# Shaping an antibody interface against a bacterial conjugal transfer protein

## The starting design and how it sits

The starting design is an antibody Fv modelled against a bacterial conjugal transfer protein. None of these binders has been made or assayed, so all structures and binding effects are computed predictions.

Target sequence: MNNLYRIHCPVCRNKTRDRIREDTVLKNYPLYCPKCKQETLIKVKNLQITTITEPDTLDAEPMNL

Starting design: VH: EVQLVQSGAEVKKPGESLKISCKGSGYTFTSYFIGWVRQMPGKGLEWMGIIHPLSGFTRYSPSFQGQVTISADKSITTAYLQWSSLKASDTAMYYCARKGRESGEYRFDLWGQGTLVTVSS VL: DIVMTQTPLSSPVTLGQPASISCRSSQSLVEIDDEQMLSWLQQRPGQPPRLLIYEASNRASGVPDRFSGSGAGTDFTLKISRVEAEDVGVYYCMQNYDIPSTFGGGTKVEIK

A model of the two together, with the target as the first chain:
Amino acid sequence: MNNLYRIHCPVCRNKTRDRIREDTVLKNYPLYCPKCKQETLIKVKNLQITTITEPDTLDAEPMNL
Amino acid sequence: EVQLVQSGAEVKKPGESLKISCKGSGYTFTSYFIGWVRQMPGKGLEWMGIIHPLSGFTRYSPSFQGQVTISADKSITTAYLQWSSLKASDTAMYYCARKGRESGEYRFDLWGQGTLVTVSS
Amino acid sequence: DIVMTQTPLSSPVTLGQPASISCRSSQSLVEIDDEQMLSWLQQRPGQPPRLLIYEASNRASGVPDRFSGSGAGTDFTLKISRVEAEDVGVYYCMQNYDIPSTFGGGTKVEIK
Repeated sequence: MNNLYRIHCPVCRNKTRDRIREDTVLKNYPLYCPKCKQETLIKVKNLQITTITEPDTLDAEPMNL
Repeated sequence: EVQLVQSGAEVKKPGESLKISCKGSGYTFTSYFIGWVRQMPGKGLEWMGIIHPLSGFTRYSPSFQGQVTISADKSITTAYLQWSSLKASDTAMYYCARKGRESGEYRFDLWGQGTLVTVSS
Repeated sequence: DIVMTQTPLSSPVTLGQPASISCRSSQSLVEIDDEQMLSWLQQRPGQPPRLLIYEASNRASGVPDRFSGSGAGTDFTLKISRVEAEDVGVYYCMQNYDIPSTFGGGTKVEIK
């Protein structure tokens, strides 16, 4: 049994329409915020949501530039 | 004109590979998801998976995970559906559709004309 | 997966008369803001699907006002107030609440 957890916008903290489970893994997900009206590229693992500036292909590019 | 144009009908034998295409035009291709839908002869619609061409994000229906590959080439505004080894049960009409203007919208507002794939010995 | 059940399977209708199609989901499709994550599609013979209704009740661009959607939670209805010859085809409901998206089995509308 997996609980669903609502993703909040990393910029304005408003609720988004996206939900995840504890075992959800997302690598290059375009999160849309209905309040900000913009997309933020995120990755998700172990309920941790991280914004990224360019798509991950396998977490092979760890540098933030 | 805003449209999705798919590649032509295919007649293949089991075991052959195939890559069919869906070209978007008349809109900003990278602003929308492209989804693929299968319709087996005389049957209803089945969601196969979805791609966001800008980010490369791809998600498959569990029934199709590992069975097909969805990809996109944003430089030519084209999405692809690909099999490495076709089966007779892959005989179907395949549609591409664009999903809403904004990410997270849950509707398909533009559909391609369909690609008929026939797989027979 | 969310199971979508449509009734009837076939709806023969006299030209100019109303048609009503029901869709039931195996779980609620309600989002936090009361958005109903349910779409209706039309597939005319030999044509690809076309979006008619989104979020249960909103008509897509270019869809005539004789088409209307209603319902909430698990029960949804598509109505055609006066069926025209061009309305012949198969109608599908589709949930967009969870992944994978799933479709109803379809309802064939035809002129009798």

Binder residues carry the prefix H: (heavy chain) or L: (light chain), and unprefixed residues belong to the target. Numbering is sequential along each chain.

The heavy chain covers the target's strands. H:Phe33 and H:His52 rest on Pro30, H:Phe57 lies across Leu26, Tyr29 and Pro30, and CDR-H3 reaches Tyr32 and Glu39. The light chain faces basic loops, where L:Glu31 forms salt bridges with Arg6 and Arg19, and L:Glu35 pairs with Arg17.

Each trial mutates the incumbent, the best design so far, and is compared with it.

## Trial 1: H:S55V + H:F57W

In CDR-H2, H:Ser55 hydrogen-bonds to the Asn28 backbone, while H:Phe57 covers Leu26, Tyr29 and Pro30. Predicted affinity following H:S55V + H:F57W turns out lower, and the incumbent stays. No reliable pose emerges. Both side chains grow, so crowding is plausible, but neither can be singled out.

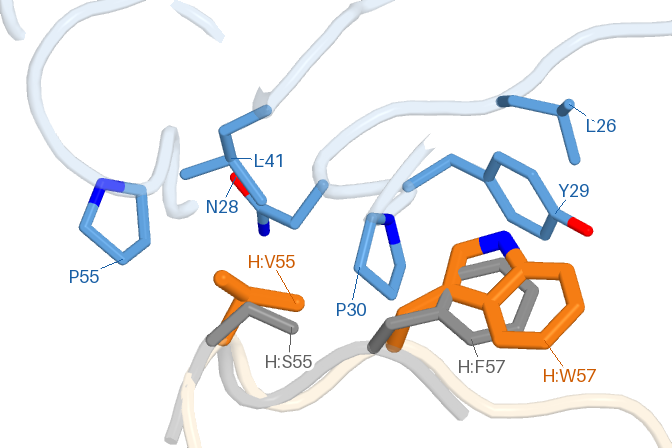
H:S55V + H:F57W laid onto the earlier pose near Leu26, Asn28, Tyr29 and Pro30, with old side chains gray, new ones orange and target residues blue. Only one of the repeated predictions is pictured each time, with dashes for its possible hydrogen bonds; a bond that most other predictions lack is treated as absent in the text.

## Trial 2: H:H52Y + H:Y106R

H:His52 in CDR-H2 touches Pro30, and H:Tyr106 in CDR-H3 lies against Arg17. Modelled binding under H:H52Y + H:Y106R is greatly improved, and this variant becomes the incumbent.

H:Tyr52 keeps the Pro30 contact and hydrogen-bonds to Glu39. H:Arg106 stays against Arg17 and bonds to its backbone. The pose shifts, adding hydrogen bonds from the H:Ser55 backbone to Asn28 and from H:Ser103 to Arg17. This richer polar network probably explains the gain, though each mutation's share is unknown.

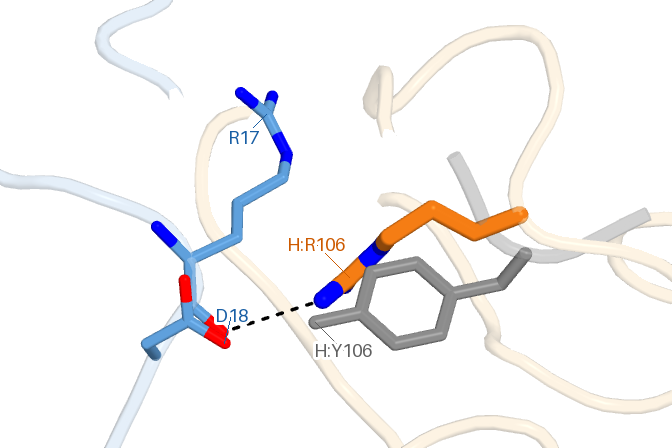
H:Y106R beside Arg17 and Asp18.

## Trial 3: H:S55I + H:F57Y

H:Ser55 now bonds to Asn28 and touches Leu41, while H:Phe57 spans Leu26 and Asn28 through Pro30. For the H:S55I + H:F57Y variant, the interface is predicted to bind far worse, and both mutations are dropped. The binder cannot be placed with confidence. Isoleucine lacks serine's hydroxyl and tyrosine brings one to a largely nonpolar patch, so either could be costly.

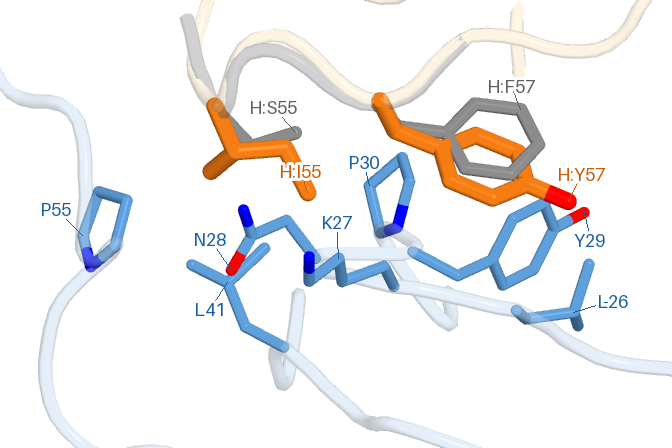
H:S55I + H:F57Y laid onto the earlier pose near Leu26, Asn28, Pro30 and Leu41.

## Trial 4: H:R101G + H:R106N

In CDR-H3, H:Arg101 leans on Tyr32 and forms a salt bridge with Glu39, while H:Arg106 holds the Arg17 backbone. Upon H:R101G + H:R106N, the complex is expected to form far less readily, so the arginines stay. There is no dependable structure, but the shorter replacements presumably cannot reach the same partners.

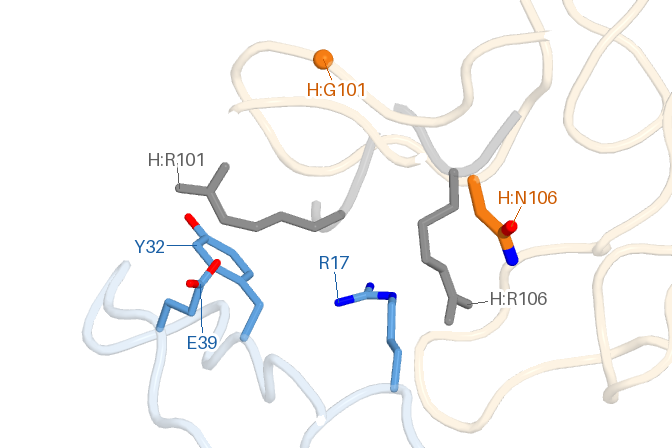
H:R101G + H:R106N laid onto the earlier pose with Arg17, Tyr32 and Glu39.

## Trial 5: H:Y52N + H:F57Y

The rings of H:Tyr52 and H:Phe57 both meet Pro30, and the tyrosine also bonds to Glu39. If H:Y52N + H:F57Y is introduced, binding is predicted to weaken sharply, and the incumbent holds. The pose is uncertain. Asparagine may be too short to span Pro30 and Glu39, although H:F57Y, shared with trial 3, could also be responsible.

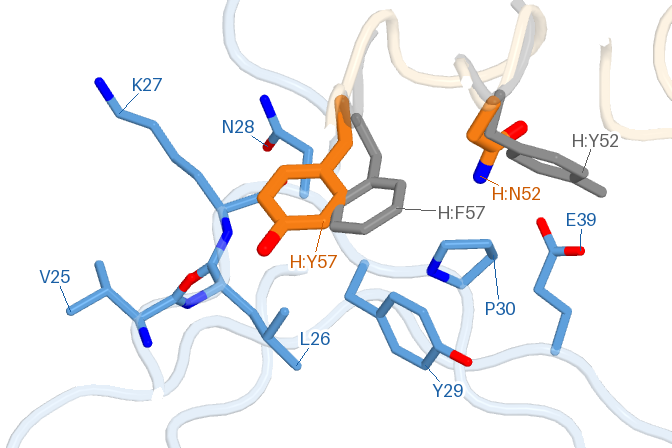
H:Y52N + H:F57Y laid onto the earlier pose near Leu26, Tyr29, Pro30 and Glu39.

## Trial 6: H:F57W + L:D98Q

Consider H:F57W + L:D98Q. H:Phe57 covers the stretch from Leu26 to Pro30, and L:Asp98 in CDR-L3 pairs with Arg21. Relative to the incumbent, computed affinity is lowered, and neither mutation is kept.

H:Trp57 retains Asn28, Tyr29 and Pro30 but loses Leu26. The neutral L:Gln98 gives up the salt bridge and only grazes Arg19. Either loss could account for the decline.

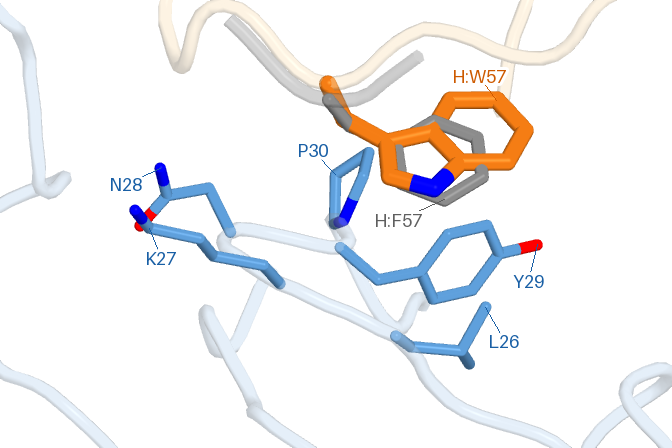
H:F57W beside target residues Leu26 through Pro30.

## Trial 7: H:S103G

H:Ser103 in CDR-H3 touches Arg17 and hydrogen-bonds to it. Predicted affinity following H:S103G turns out essentially unchanged, and the incumbent keeps its serine. H:Gly103 leaves Arg17 and merely brushes Tyr32, which suggests that the serine's hydrogen bond contributes little overall.

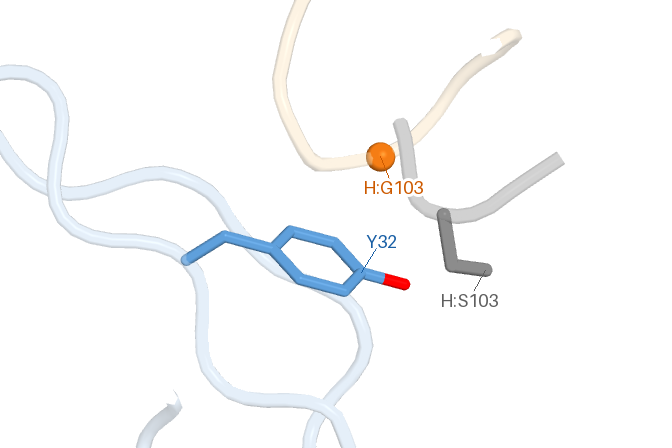
H:S103G near Tyr32, with the old binder laid onto the new pose.

## Trial 8: H:R59H + H:R101Y

H:Arg59 in CDR-H2 skims Thr24, Val25 and Leu26, while H:Arg101 engages Tyr32 and Glu39. Modelled binding under H:R59H + H:R101Y is impaired, and the pair is set aside.

H:His59 makes no lasting contact. H:Tyr101 rests on Pro30 and Tyr32 and bonds to the Pro30 backbone, but the Glu39 salt bridge disappears, as does the bond from H:Ser103 to Arg17. The new contacts may not repay the lost charge pair, though H:R59H could contribute.

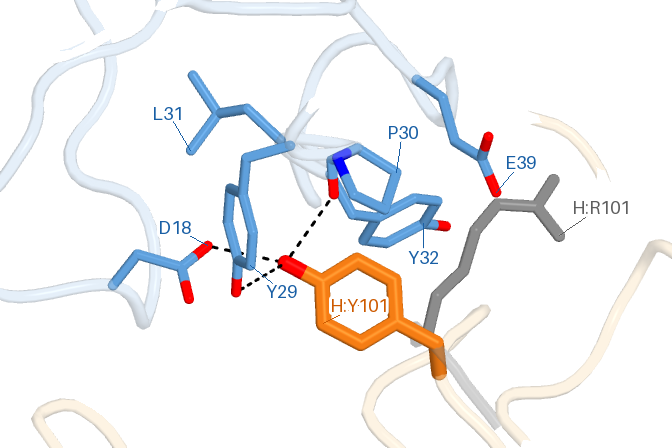
H:R101Y among Pro30, Tyr32 and Glu39.

## Trial 9: H:S103M

H:S103M replaces the small serine bonded to Arg17 with a long, nonpolar side chain. For this variant, the interface is predicted to bind worse, so serine remains. H:Met103 touches Arg17 and Pro34 without the hydrogen bond, and the pose shifts. Since glycine is tolerated here, added bulk is a likelier cause than the missing bond.

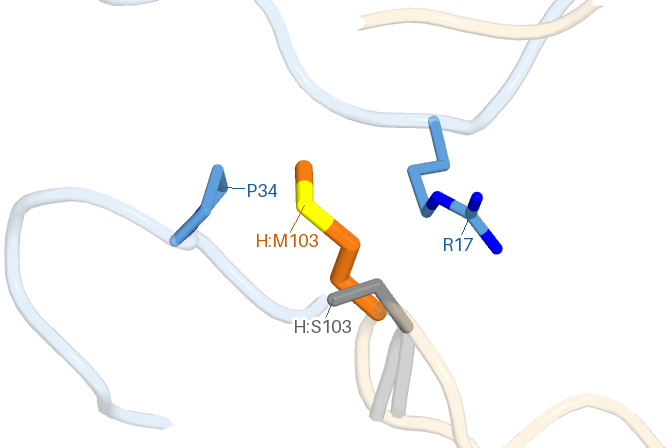
H:S103M with Arg17 and Pro34.

## Trial 10: L:E31D + L:I32V

In CDR-L1, L:Glu31 pairs with Arg6 and Arg19, L:Ile32 lies on Arg6 and Lys15, and both touch Arg17. Upon L:E31D + L:I32V, the complex is expected to form less readily, and the incumbent stands.

L:Asp31 keeps the salt bridges and L:Val32 still meets Arg6 and Lys15, but neither reaches Arg17. Each side chain is one carbon shorter, so reach appears to matter here.

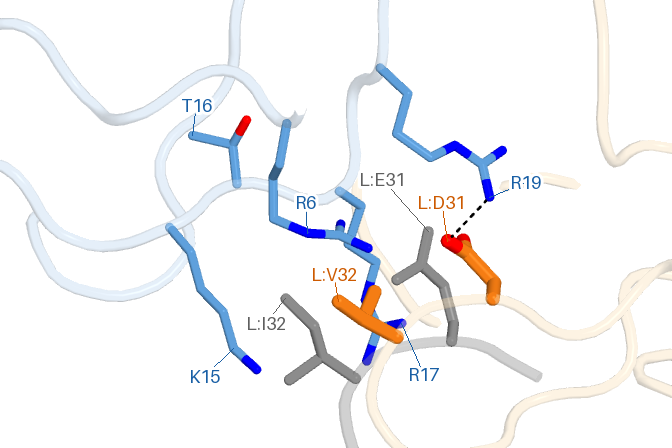
L:E31D + L:I32V facing Arg6, Lys15, Arg17 and Arg19.

## Trial 11: L:I32L

L:Ile32 sits against Arg6, Lys15 and Arg17, whose long side chains offer nonpolar stems. If L:I32L is introduced, binding is predicted to improve, and the variant becomes the incumbent.

L:Leu32 touches the same residues in a shifted pose, so the contacts alone do not explain the gain. Branching farther from the backbone may allow a more comfortable fit.

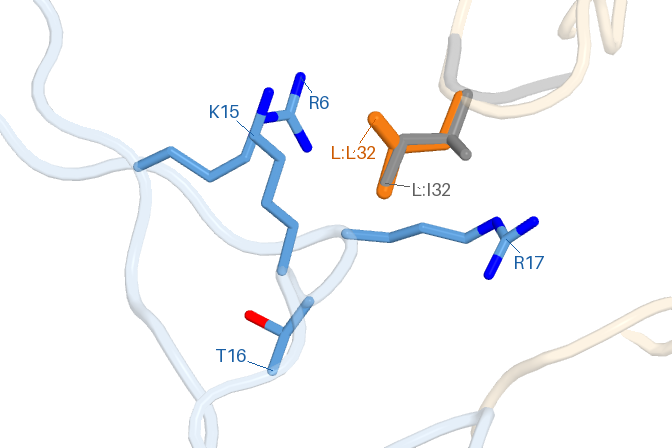
L:I32L beside Arg6, Lys15, Thr16 and Arg17.

## Trial 12: H:L54R + H:E102K

Consider H:L54R + H:E102K. H:Leu54 in CDR-H2 makes only glancing contact with Glu39 and Pro55, and H:Glu102 in CDR-H3 rests on Tyr32. Relative to the incumbent, computed affinity is raised, and both mutations carry forward.

H:Arg54 forms a salt bridge with Glu39, while H:Lys102 keeps the Tyr32 contact. The bridge is a plausible cause, but both mutations make this face more positive, and neither is tried alone.

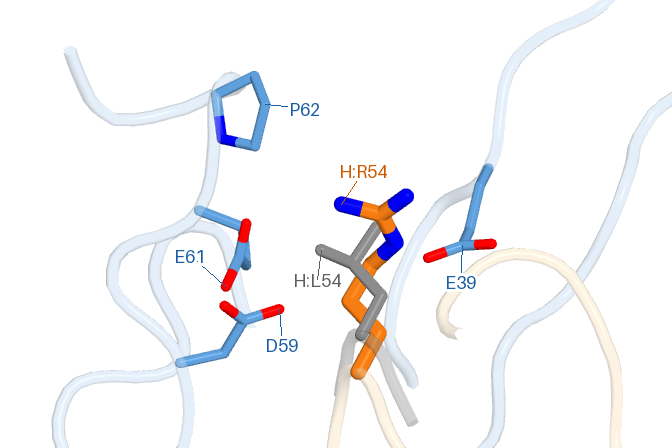
H:L54R with Glu39, Asp59, Glu61 and Pro62.

## Trial 13: L:Y97W

L:Tyr97 in CDR-L3 lies against Arg19 and hydrogen-bonds to it through both backbone and side chain. Predicted affinity following L:Y97W turns out about the same, so tyrosine stays.

L:Trp97 loses the side-chain bond, preserves the packing and backbone bond, and reaches Leu4. The extra contact may offset the loss, or the hydroxyl may matter little.

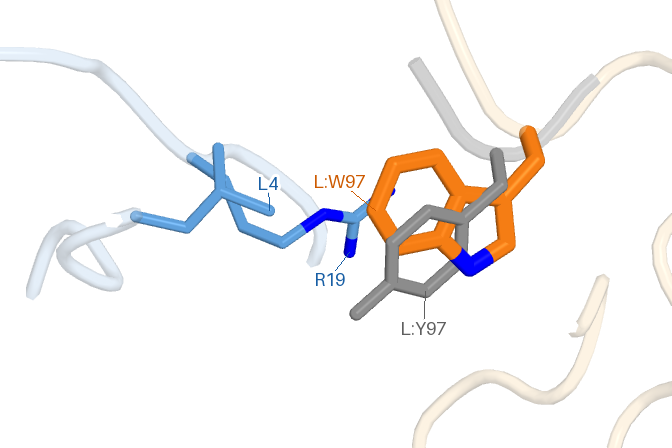
L:Y97W beside Leu4 and Arg19.

## Trial 14: L:Y97K

L:Y97K exchanges the same ring on Arg19 for a flexible, positively charged chain. Modelled binding under this mutation is severely impaired, and the incumbent remains.

L:Lys97 still touches Arg19, bringing like charges together. L:Asp98 switches from Arg21 to Arg19, H:Phe33 leaves Tyr29, and H:Ser103 trades its packing against Arg17 for a hydrogen bond. Given that tryptophan is tolerated, repulsion and loss of the ring are the likely causes.

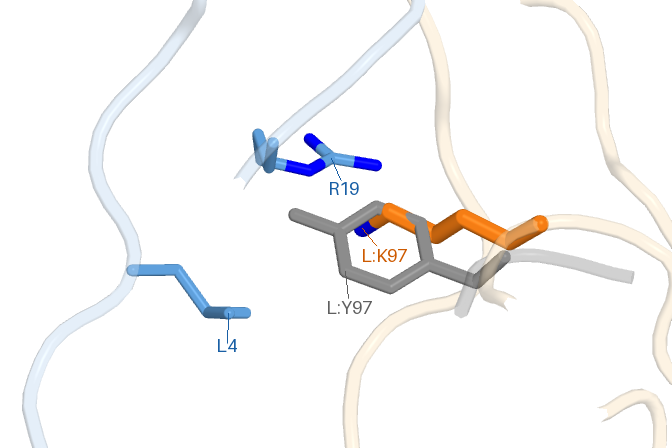
L:Y97K beside Leu4 and Arg19.

## Trial 15: H:S55L + H:S103W

H:Ser55 bonds to the Asn28 backbone and touches Leu41, while H:Ser103 rests on Arg17. For the H:S55L + H:S103W variant, the interface is predicted to bind far worse, and both serines stay. No trustworthy pose is available. Crowding at either site would fit the earlier trials that enlarge these residues.

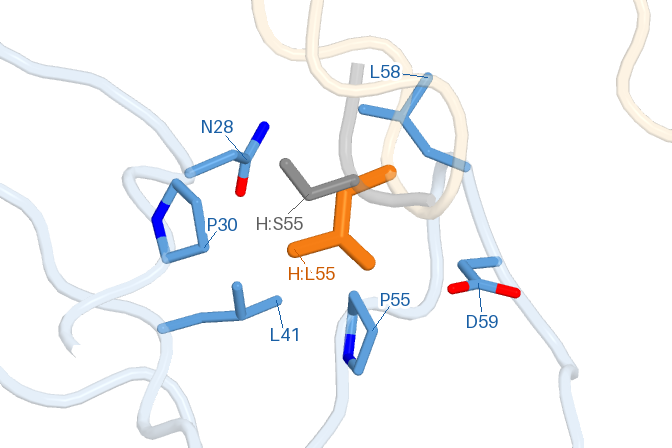
H:S55L laid onto the earlier pose near Asn28, Pro30 and Leu41.

## The final design: H:H52Y + H:L54R + H:E102K + H:Y106R + L:I32L

The best design overall is the trial 12 variant, which also carries the mutations of trials 2 and 11. Its predicted binding is far better than the starting design's, and its interface is modelled with confidence.

Final design: VH: EVQLVQSGAEVKKPGESLKISCKGSGYTFTSYFIGWVRQMPGKGLEWMGIIYPRSGFTRYSPSFQGQVTISADKSITTAYLQWSSLKASDTAMYYCARKGRKSGERRFDLWGQGTLVTVSS VL: DIVMTQTPLSSPVTLGQPASISCRSSQSLVELDDEQMLSWLQQRPGQPPRLLIYEASNRASGVPDRFSGSGAGTDFTLKISRVEAEDVGVYYCMQNYDIPSTFGGGTKVEIK

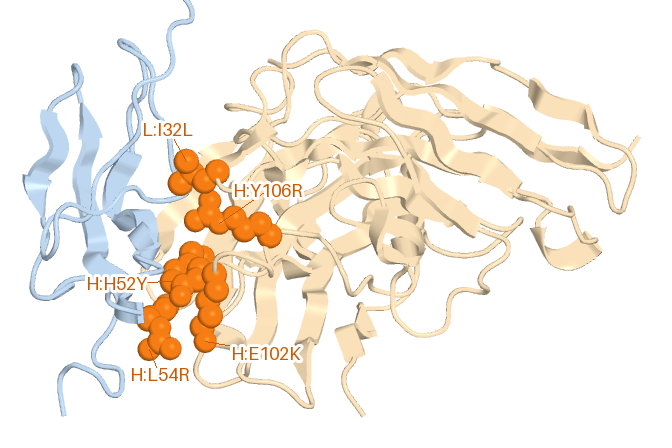
The whole final complex, with the target pale blue, the binder pale orange and side chains that differ from the start as orange spheres.

## What this target wants from a binder

On the strands, the predictions favor aromatic rings around Pro30, supplied by H:Phe33, H:Tyr52 and H:Phe57, with a small, polar H:Ser55 at the Asn28 backbone. They also favor hydrogen-bond donors and positive charge around Glu39, from H:Tyr52, H:Arg54 and H:Arg101, with H:Lys102 resting on Tyr32.

On the basic loops, the favored design presents acids: L:Glu31 to Arg6 and Arg19, L:Asp33 and L:Glu35 to Arg17, and L:Asp98 to Arg21. Leucine suits L:32, an aromatic ring suits L:97, and the long H:Arg106 reaches both the Arg17 backbone and Asp18.

The predictions most directly disfavor lysine at L:97, beside Arg19, and bulk at H:103. With less certainty, because the mutations come in pairs, they also disfavor larger nonpolar residues at H:55, tyrosine or tryptophan at H:57, replacing H:Arg101, and shortening H:52, H:106, L:31 or L:32.